# Edits to a minibinder against bacterial TsaE

The starting design was a 65-residue minibinder that laid one strand along a β-sheet edge of its target, the bacterial tRNA threonylcarbamoyladenosine biosynthesis protein TsaE, with a helix packed alongside. Every structure and effect described here was computed by a prediction model, not measured.

Target sequence: MKKIITESFEQTQKLGSELAQSLNGGEVLALHGDLGSGKTTFMQGFAKGLGIKRNIISPTFIIMRTYVMQGEEERGKGKAIQNLYHVDLYRIENERDVEGLGLFELLGEKENIVAIEWPEKIENLLPKDKIDIYFEYMMDDKRSITFST

Starting binder: MKEYKSLPELVKEIIKALKNEGYDVEAIDFVAQRDKDGRPLVYVYVFYDGNILVFLARLRRRRRR

This is the structural model for those sequences.
């Protein structure tokens, strides 16, 4: 595990951007942490690192937002990431409701990156090779961000 | 109301339909809803070329075997 303490919104966003630029497509991010722990800030940087120009908002009442990438790929040689799926399971009560949405069709596809907030709601359904990221509020703008490999 | 197998299928159909009309989809939001019988629906917000299209869609139920 790799733990990083960020001291500002900009540092948290930079971590997100750096991760995005290192990915090749097909990854699933499992974003763990309470409200206010830095997940949205991280995702804002992540989306920018993919070249997405739209503002990222918290999708707490939105179960899924798809960002369709426009134009030229920025993230590496031979990669063609086309979509970011940002899923928020906060309002989901049980695994069966998620199964009915068919979200598993997105996982592992090279054209997609799927970022899932509140992944514990579907723990048994996530791929073993997911990227687990743990966010903890510390104080003010400081966050603890831990990457599990 | 039209039924779809899944949200990914719906995403693909929206992107294709708007592309055929000469528009590029920028983003699609799904907001969970329920009909009068408690069955799941989604409000769909499609953002394309400065426009917003909003409609309701129904997902086909999946059954445990």
């Amino acid at each position: 595990m790799k733990k990083i303490i960020t001291e500002s919104f900009e540092q948290t966003q930079k971590l997100g951007s750096e991760l995005a630029q290192s990915l090749n497509g097909g990854e699933v991010l499992a974003l763990h942490g309470d409200l206010g722990s830095g997940k949205t800030t991280f995702m804002q940087g992540f989306a920018k690192g993919l070249g997405i120009k739209r503002n990222i908002i918290s999708p707490t009442f939105i179960i899924m937002r798809t960002y369709v990438m426009q134009g030229e790929e920025e993230r590496g040689k031979g990669k063609a990431i086309q979509n970011l799926y940002h899923v928020d399971l906060y309002r989901i009560e049980n695994e069966r409701d998620v199964e009915g949405l068919g979200l598993f069709e997105l996982l592992g596809e090279k054209e997609n990156i799927v970022a899932i907030e509140w992944p514990e709601k579907i723990e048994n359904l996530l791929p073993k090779d997911k990227i687990d990221i743990y966010f903890e509020y510390m104080m003010d703008d400081k966050r603890s961000i831990t990457f599990s490999t | 109301m039209k039924e779809y197998k899944s949200l990914p299928e719906l995403v693909k159909e929206i992107i294709k339909a708007l592309k055929n009309e000469g528009y590029d989809v920028e983003a699609i939001d799904f907001v969970a809803q329920r009909d009068k019988d408690g069955r799941p629906l989604v409000y769909v917000y499609v953002f394309y070329d400065g426009n917003i299209l909003v409609f309701l869609a129904r997902l086909r139920r999946r059954r445990r075997r």

Binder residues Glu26, Ile28 and Phe30 formed backbone hydrogen bonds with target Val68, Thr66, Met64 and Ile63. On the same strand, Glu26 and Asp29 made salt bridges to target Arg54 and Arg65, respectively. At the start of the binder's helix, Leu7 and Pro8 covered a largely hydrophobic target patch around Met64 and Leu101 to Leu106. Each mutant was made from the template, meaning the best design so far, and all edits were to the binder.

1. S6R and L7D replaced a loop serine hydrogen-bonded to target Glu105 and the helix leucine lying against target Met64, Leu101 and Leu103. According to the model, the pair likely diminished binding greatly. The mutant could not be placed with confidence. Burying a carboxylate among hydrophobic side chains was a plausible cause, although Arg6 may have contributed.

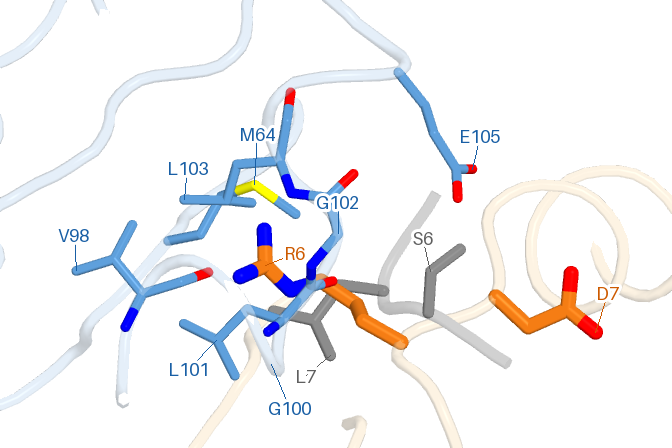
S6R and L7D laid onto the template's pose, with old side chains gray, new ones orange, and target residues including Met64, Leu101 and Glu105 blue. Each close-up shows one of several predicted models, with close polar atoms joined by dashes; the text goes by what most predictions agree on, which may be fewer bonds.

2. E26Y removed the strand glutamate that formed a salt bridge with target Arg54. Predicted affinity held about steady, and the template was kept. Tyr26 retained the backbone bond to target Val68 and rested against Arg54 and Gln70, so either packing made up for the charge pair or that pair had mattered little.

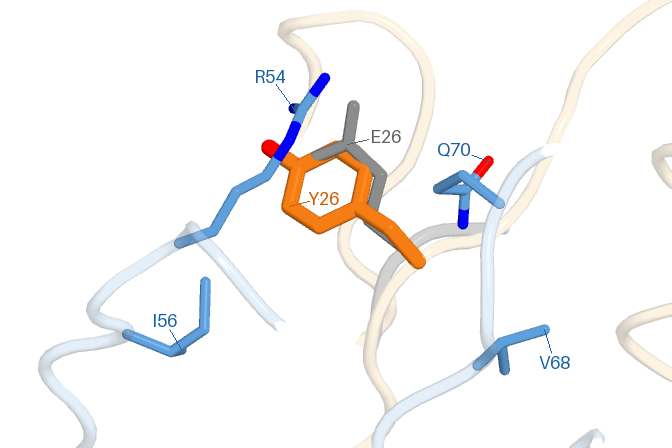
E26Y beside target Arg54, Val68 and Gln70.

3. E9R, V25Y and I28N changed a helix residue grazing target Glu105, a loop residue whose backbone bonded to target Gln70, and the strand residue paired with target Thr66. The modelled complex was likely far looser than the template's, and no reliable pose emerged. Asparagine suits strands less well than isoleucine and may have unsettled the pairing, but it was not tested alone.

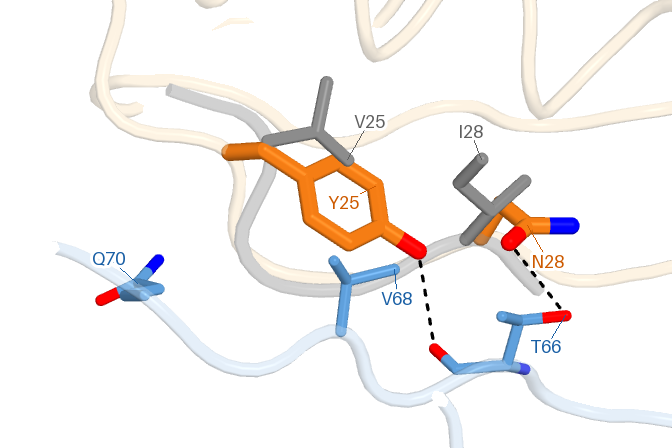
V25Y and I28N with target Thr66, Val68 and Gln70.

4. I15M altered a helix residue touching target Val68, while E26D shortened the acid that reached target Arg54. The computed verdict was detrimental. Met15 still touched Val68, but Asp26 exchanged Arg54 for a hydrogen bond to target Gln70, and binder Val11 lost its packing against target Tyr85. Since mutant 2 had tolerated losing the salt bridge, poorer helix packing or aspartate's weak strand preference seemed likelier causes.

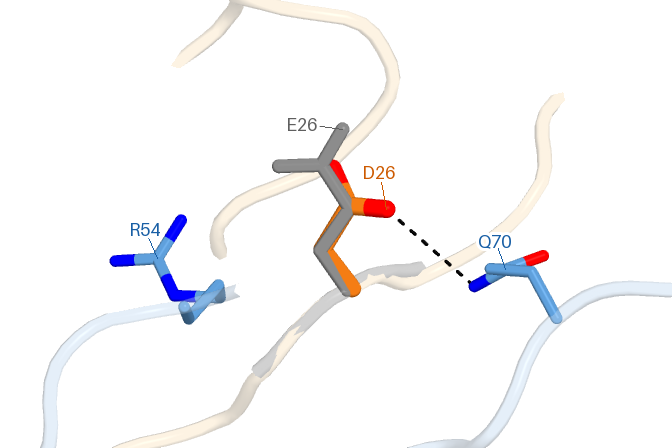
E26D with target Arg54 and Gln70.

5. A32L enlarged a strand alanine that only brushed target Phe61. From what the model said, the edit likely enhanced binding, and this mutant became the template. Leu32 reached target Ile63, probably burying hydrophobic surface that a methyl group could not cover. Farther along the strand, binder Ala27 took over from Glu26 in packing against target Arg54.

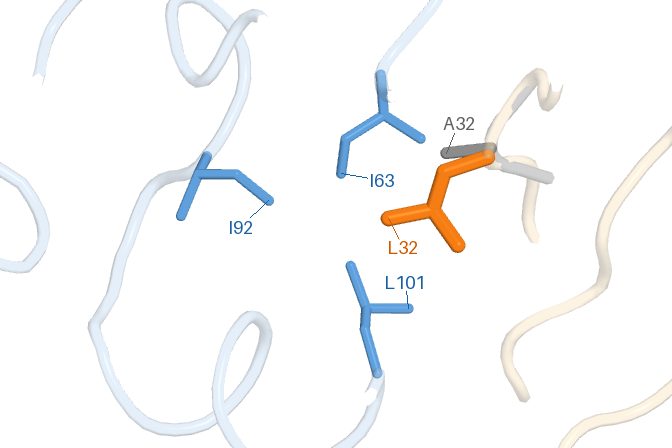
A32L among target Ile63, Ile92 and Leu101.

6. E26S trimmed a glutamate that, in this template, held only its backbone bond to target Val68. Expected affinity stayed about level, and the edit was not carried forward. Ser26 made the same bond, suggesting that the main chain did most of the work here.

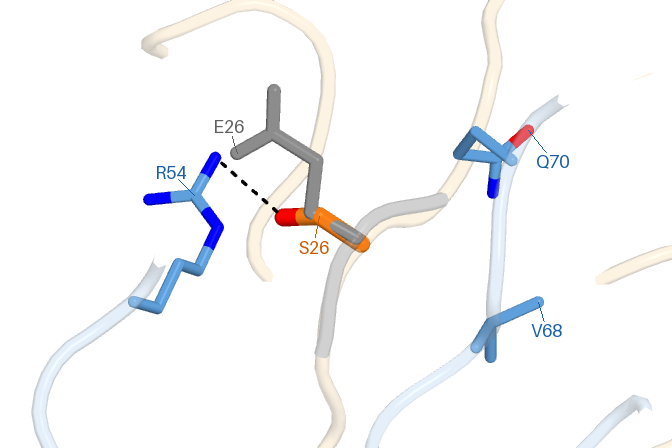
E26S near target Arg54, Val68 and Gln70.

7. S6F, V11Y and F30M replaced the serine bonded to target Glu105, a helix valine lightly touching target Met64, Thr66 and Tyr85, and the strand phenylalanine resting on Met64. The complex was predicted to be much looser than the template's. Phe6 lay against Glu105 without the hydrogen bond, Tyr11 engaged Thr66 and Tyr85, and Met30 kept only its backbone bonds. Binder Leu7 and Pro8 lost target Leu103 and Glu105, respectively, so added bulk may have lifted the helix.

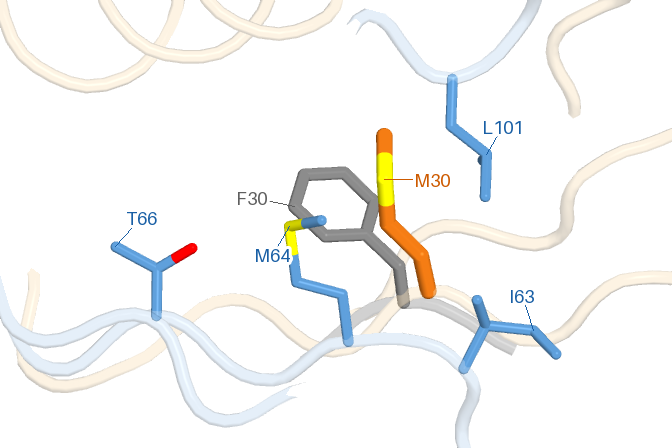
F30M with target Ile63, Met64, Thr66 and Leu101.

8. A27Y, L32F and F47Y changed three strand residues, of which Ala27 and Phe47 touched target Arg54 and Leu32 touched target Ile63. The model judged the set inconsequential, so the template stood. Tyr27 spread over target Arg54, Arg65 and Tyr67, Phe32 moved to target Asp97 and Leu101, and Tyr47 only grazed Arg65. These gains may have been cancelled as binder Leu7 lost target Met64 and its backbone bond to Leu101.

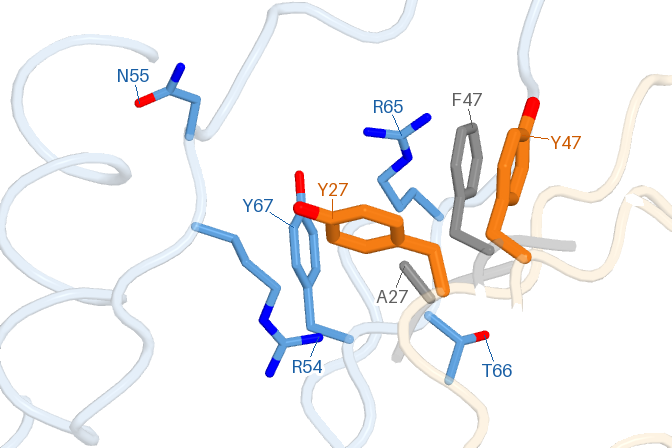
A27Y and F47Y beside target Arg54, Arg65 and Tyr67.

9. K5R, D29K and V31E altered a loop lysine near target Gly100, the aspartate paired with target Arg65, and a strand valine against target Phe61 and Ile62. In the model, binding likely fell sharply. Arg5 made only glancing contacts, Lys29 stayed beside Arg65 without a salt bridge, and Glu31 lost Ile62. Like-charge repulsion and an acid on a hydrophobic surface were both plausible costs.

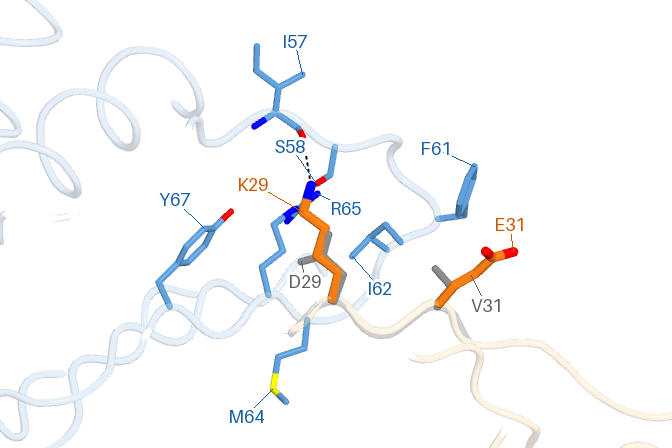
D29K and V31E with target Phe61, Ile62 and Arg65.

10. L7W and R62Y replaced the leucine in the hydrophobic patch and a loop arginine then forming a salt bridge with target Glu105. Predicted affinity went down steeply, and the binder shifted. Trp7 kept target Met64 and Leu101 but met Gly102 and Leu106 in place of Leu103, while Tyr62 found no lasting partner. The indole was probably too large for leucine's site, though the lost salt bridge may also have counted.

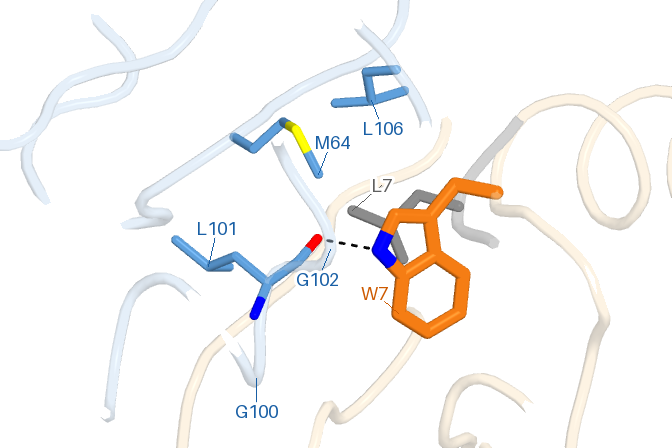
L7W with target Met64, Leu101, Gly102 and Leu106, the old binder laid onto the new pose.

11. P8V, E26Y and L59V changed the proline against target Gly102, Glu105 and Leu106, the glutamate paired with target Val68, and a third-strand leucine touching target Leu101. The computed complex was likely far looser than the template's. Val8 bonded to the Leu101 backbone in place of binder Leu7, which also lost target Met64 and Leu103. Tyr26 met target Arg54 but lost Val68, and Val59 touched target Gly100. As E26Y alone had been neutral earlier, a displaced helix start seemed the likelier cause.

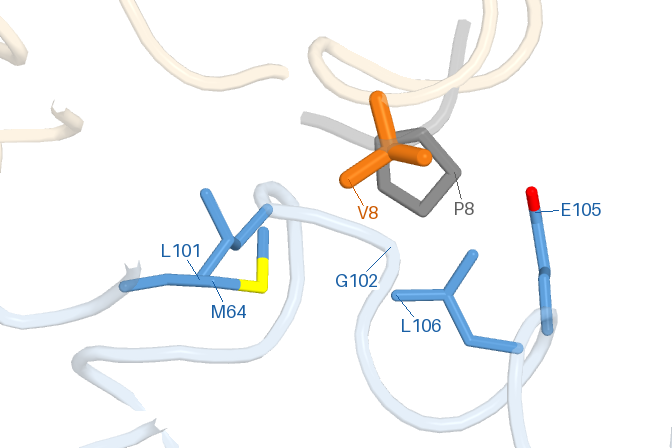
P8V with target Leu101, Gly102, Glu105 and Leu106.

12. A27I and P40L replaced the alanine touching target Arg54 and a second-strand proline with no consistent target contact. The predicted verdict was beneficial, and both edits joined A32L in the template. Ile27 lay against target Ile56, Arg65 and Tyr67, while Leu40 reached target Gly100 and Leu101. Both added nonpolar contact and suit a strand better than the residues they replaced, so either could have been responsible.

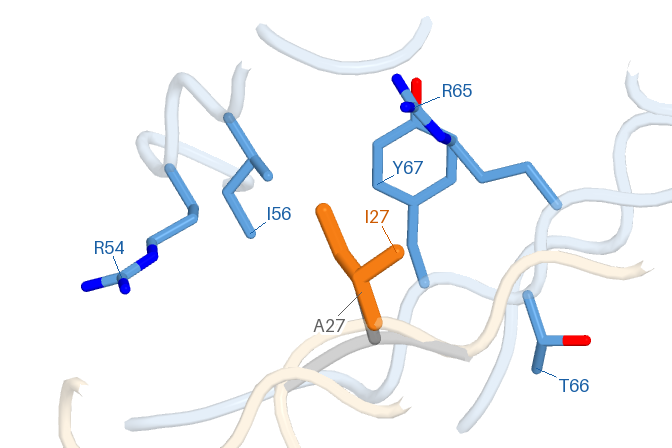
A27I among target Ile56, Arg65 and Tyr67.

13. I28R changed the strand isoleucine whose backbone paired with target Thr66. By the model's account, this single edit likely weakened binding severely, and it left no trustworthy pose. A backbone contact alone did not explain this. As with Asn28 in mutant 3, losing a hydrophobic, β-branched side chain may have destabilised the pairing strand.

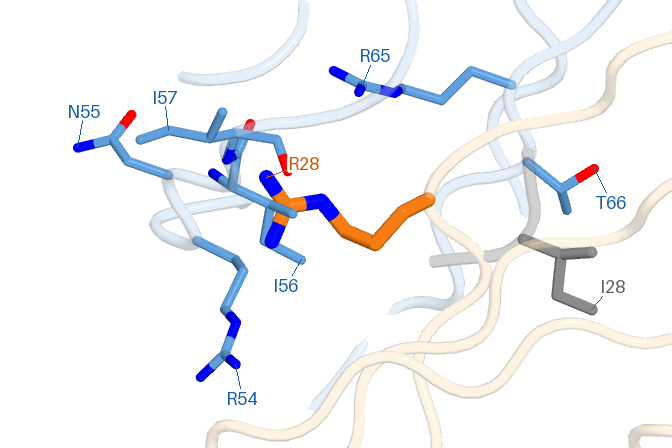
I28R laid onto the template's pose, near target Ile56, Arg65 and Thr66.

14. L7W and I15Y put aromatic rings at two helix positions, one facing target Met64, Leu101 and Leu103 and the other target Val68. Modelled affinity dropped far below the template's, and the binder's placement became uncertain. Together with mutant 10, this suggested little spare room beneath the helix, although neither mutant isolated Trp7.

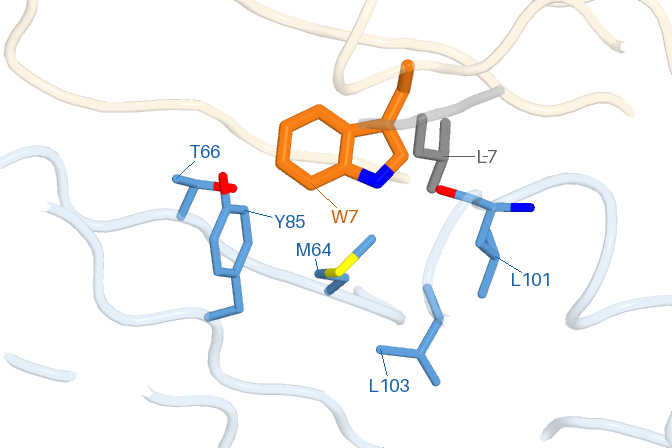
L7W with target Met64, Tyr85, Leu101 and Leu103.

15. Y23K, D24N and F47Y changed a loop tyrosine without a regular target partner, a loop aspartate skimming target Gln70, and the phenylalanine now against target Ile56. The predicted complex was likely tighter than the template's, and all three edits were carried forward. Contacts at the edited positions were unchanged and did not explain the gain. Elsewhere, binder Asp29 traded target Ser58 for Pro59, binder Leu40 reached target Asp97, and binder Arg62 bonded to the backbone of target Glu99.

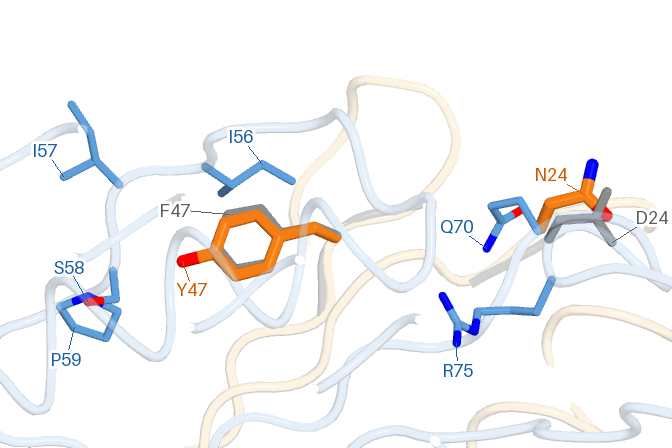
F47Y and D24N with target Ile56, Pro59 and Gln70.

16. D29W, F30T and Y45W replaced the aspartate paired with target Arg65, the phenylalanine on target Met64, and a second-strand tyrosine on target Pro59. The computed verdict was strongly detrimental, and no dependable pose was found. Removing a salt bridge and aromatic packing while adding two bulky rings probably disrupted the paired strand, though the separate effects were unresolved.

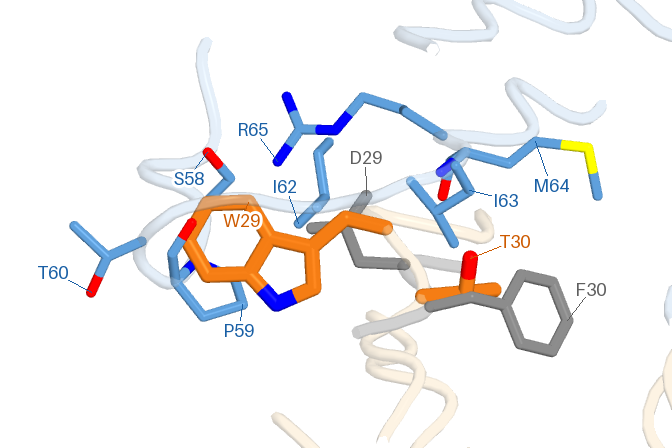
D29W and F30T laid onto the template's pose, with target Pro59, Ile62, Met64 and Arg65.

The best design was mutant 15, carrying Y23K, D24N, A27I, A32L, P40L and F47Y. It was predicted to bind far better than the starting design, with a confidently modelled interface.

Final binder: MKEYKSLPELVKEIIKALKNEGKNVEIIDFVLQRDKDGRLLVYVYVYYDGNILVFLARLRRRRRR

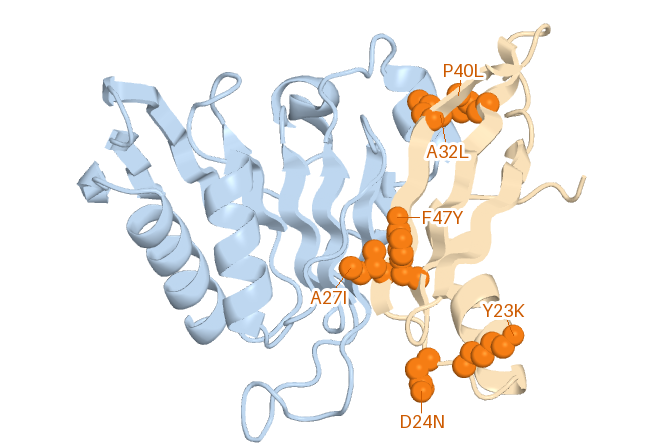
The whole final complex, with the target pale blue, the binder pale orange, and side chains that differ from the start as orange spheres.

Overall, the predictions favored a binder that paired with the target's sheet edge through the backbones of positions 26, 28 and 30. That strand did best with isoleucine at 28, an acid at 29 facing target Arg65, phenylalanine at 30 on target Met64, and valine at 31 on target Ile62. Position 26 was more forgiving and accepted tyrosine or serine. Medium-sized aliphatic side chains extended the interface, most clearly binder Leu32 against target Ile63, and also binder Ile27 and Leu40 as a pair. On the helix, the predictions favored keeping Leu7 and Pro8 over the hydrophobic patch, with the adjacent Ser6 bonded to target Glu105. Changes to avoid, mostly inferred from combined edits, were charge at binder position 7, large aromatics on the helix's contact face, polar residues at 28, loss of the acid at 29 or the ring at 30, and an acid at 31.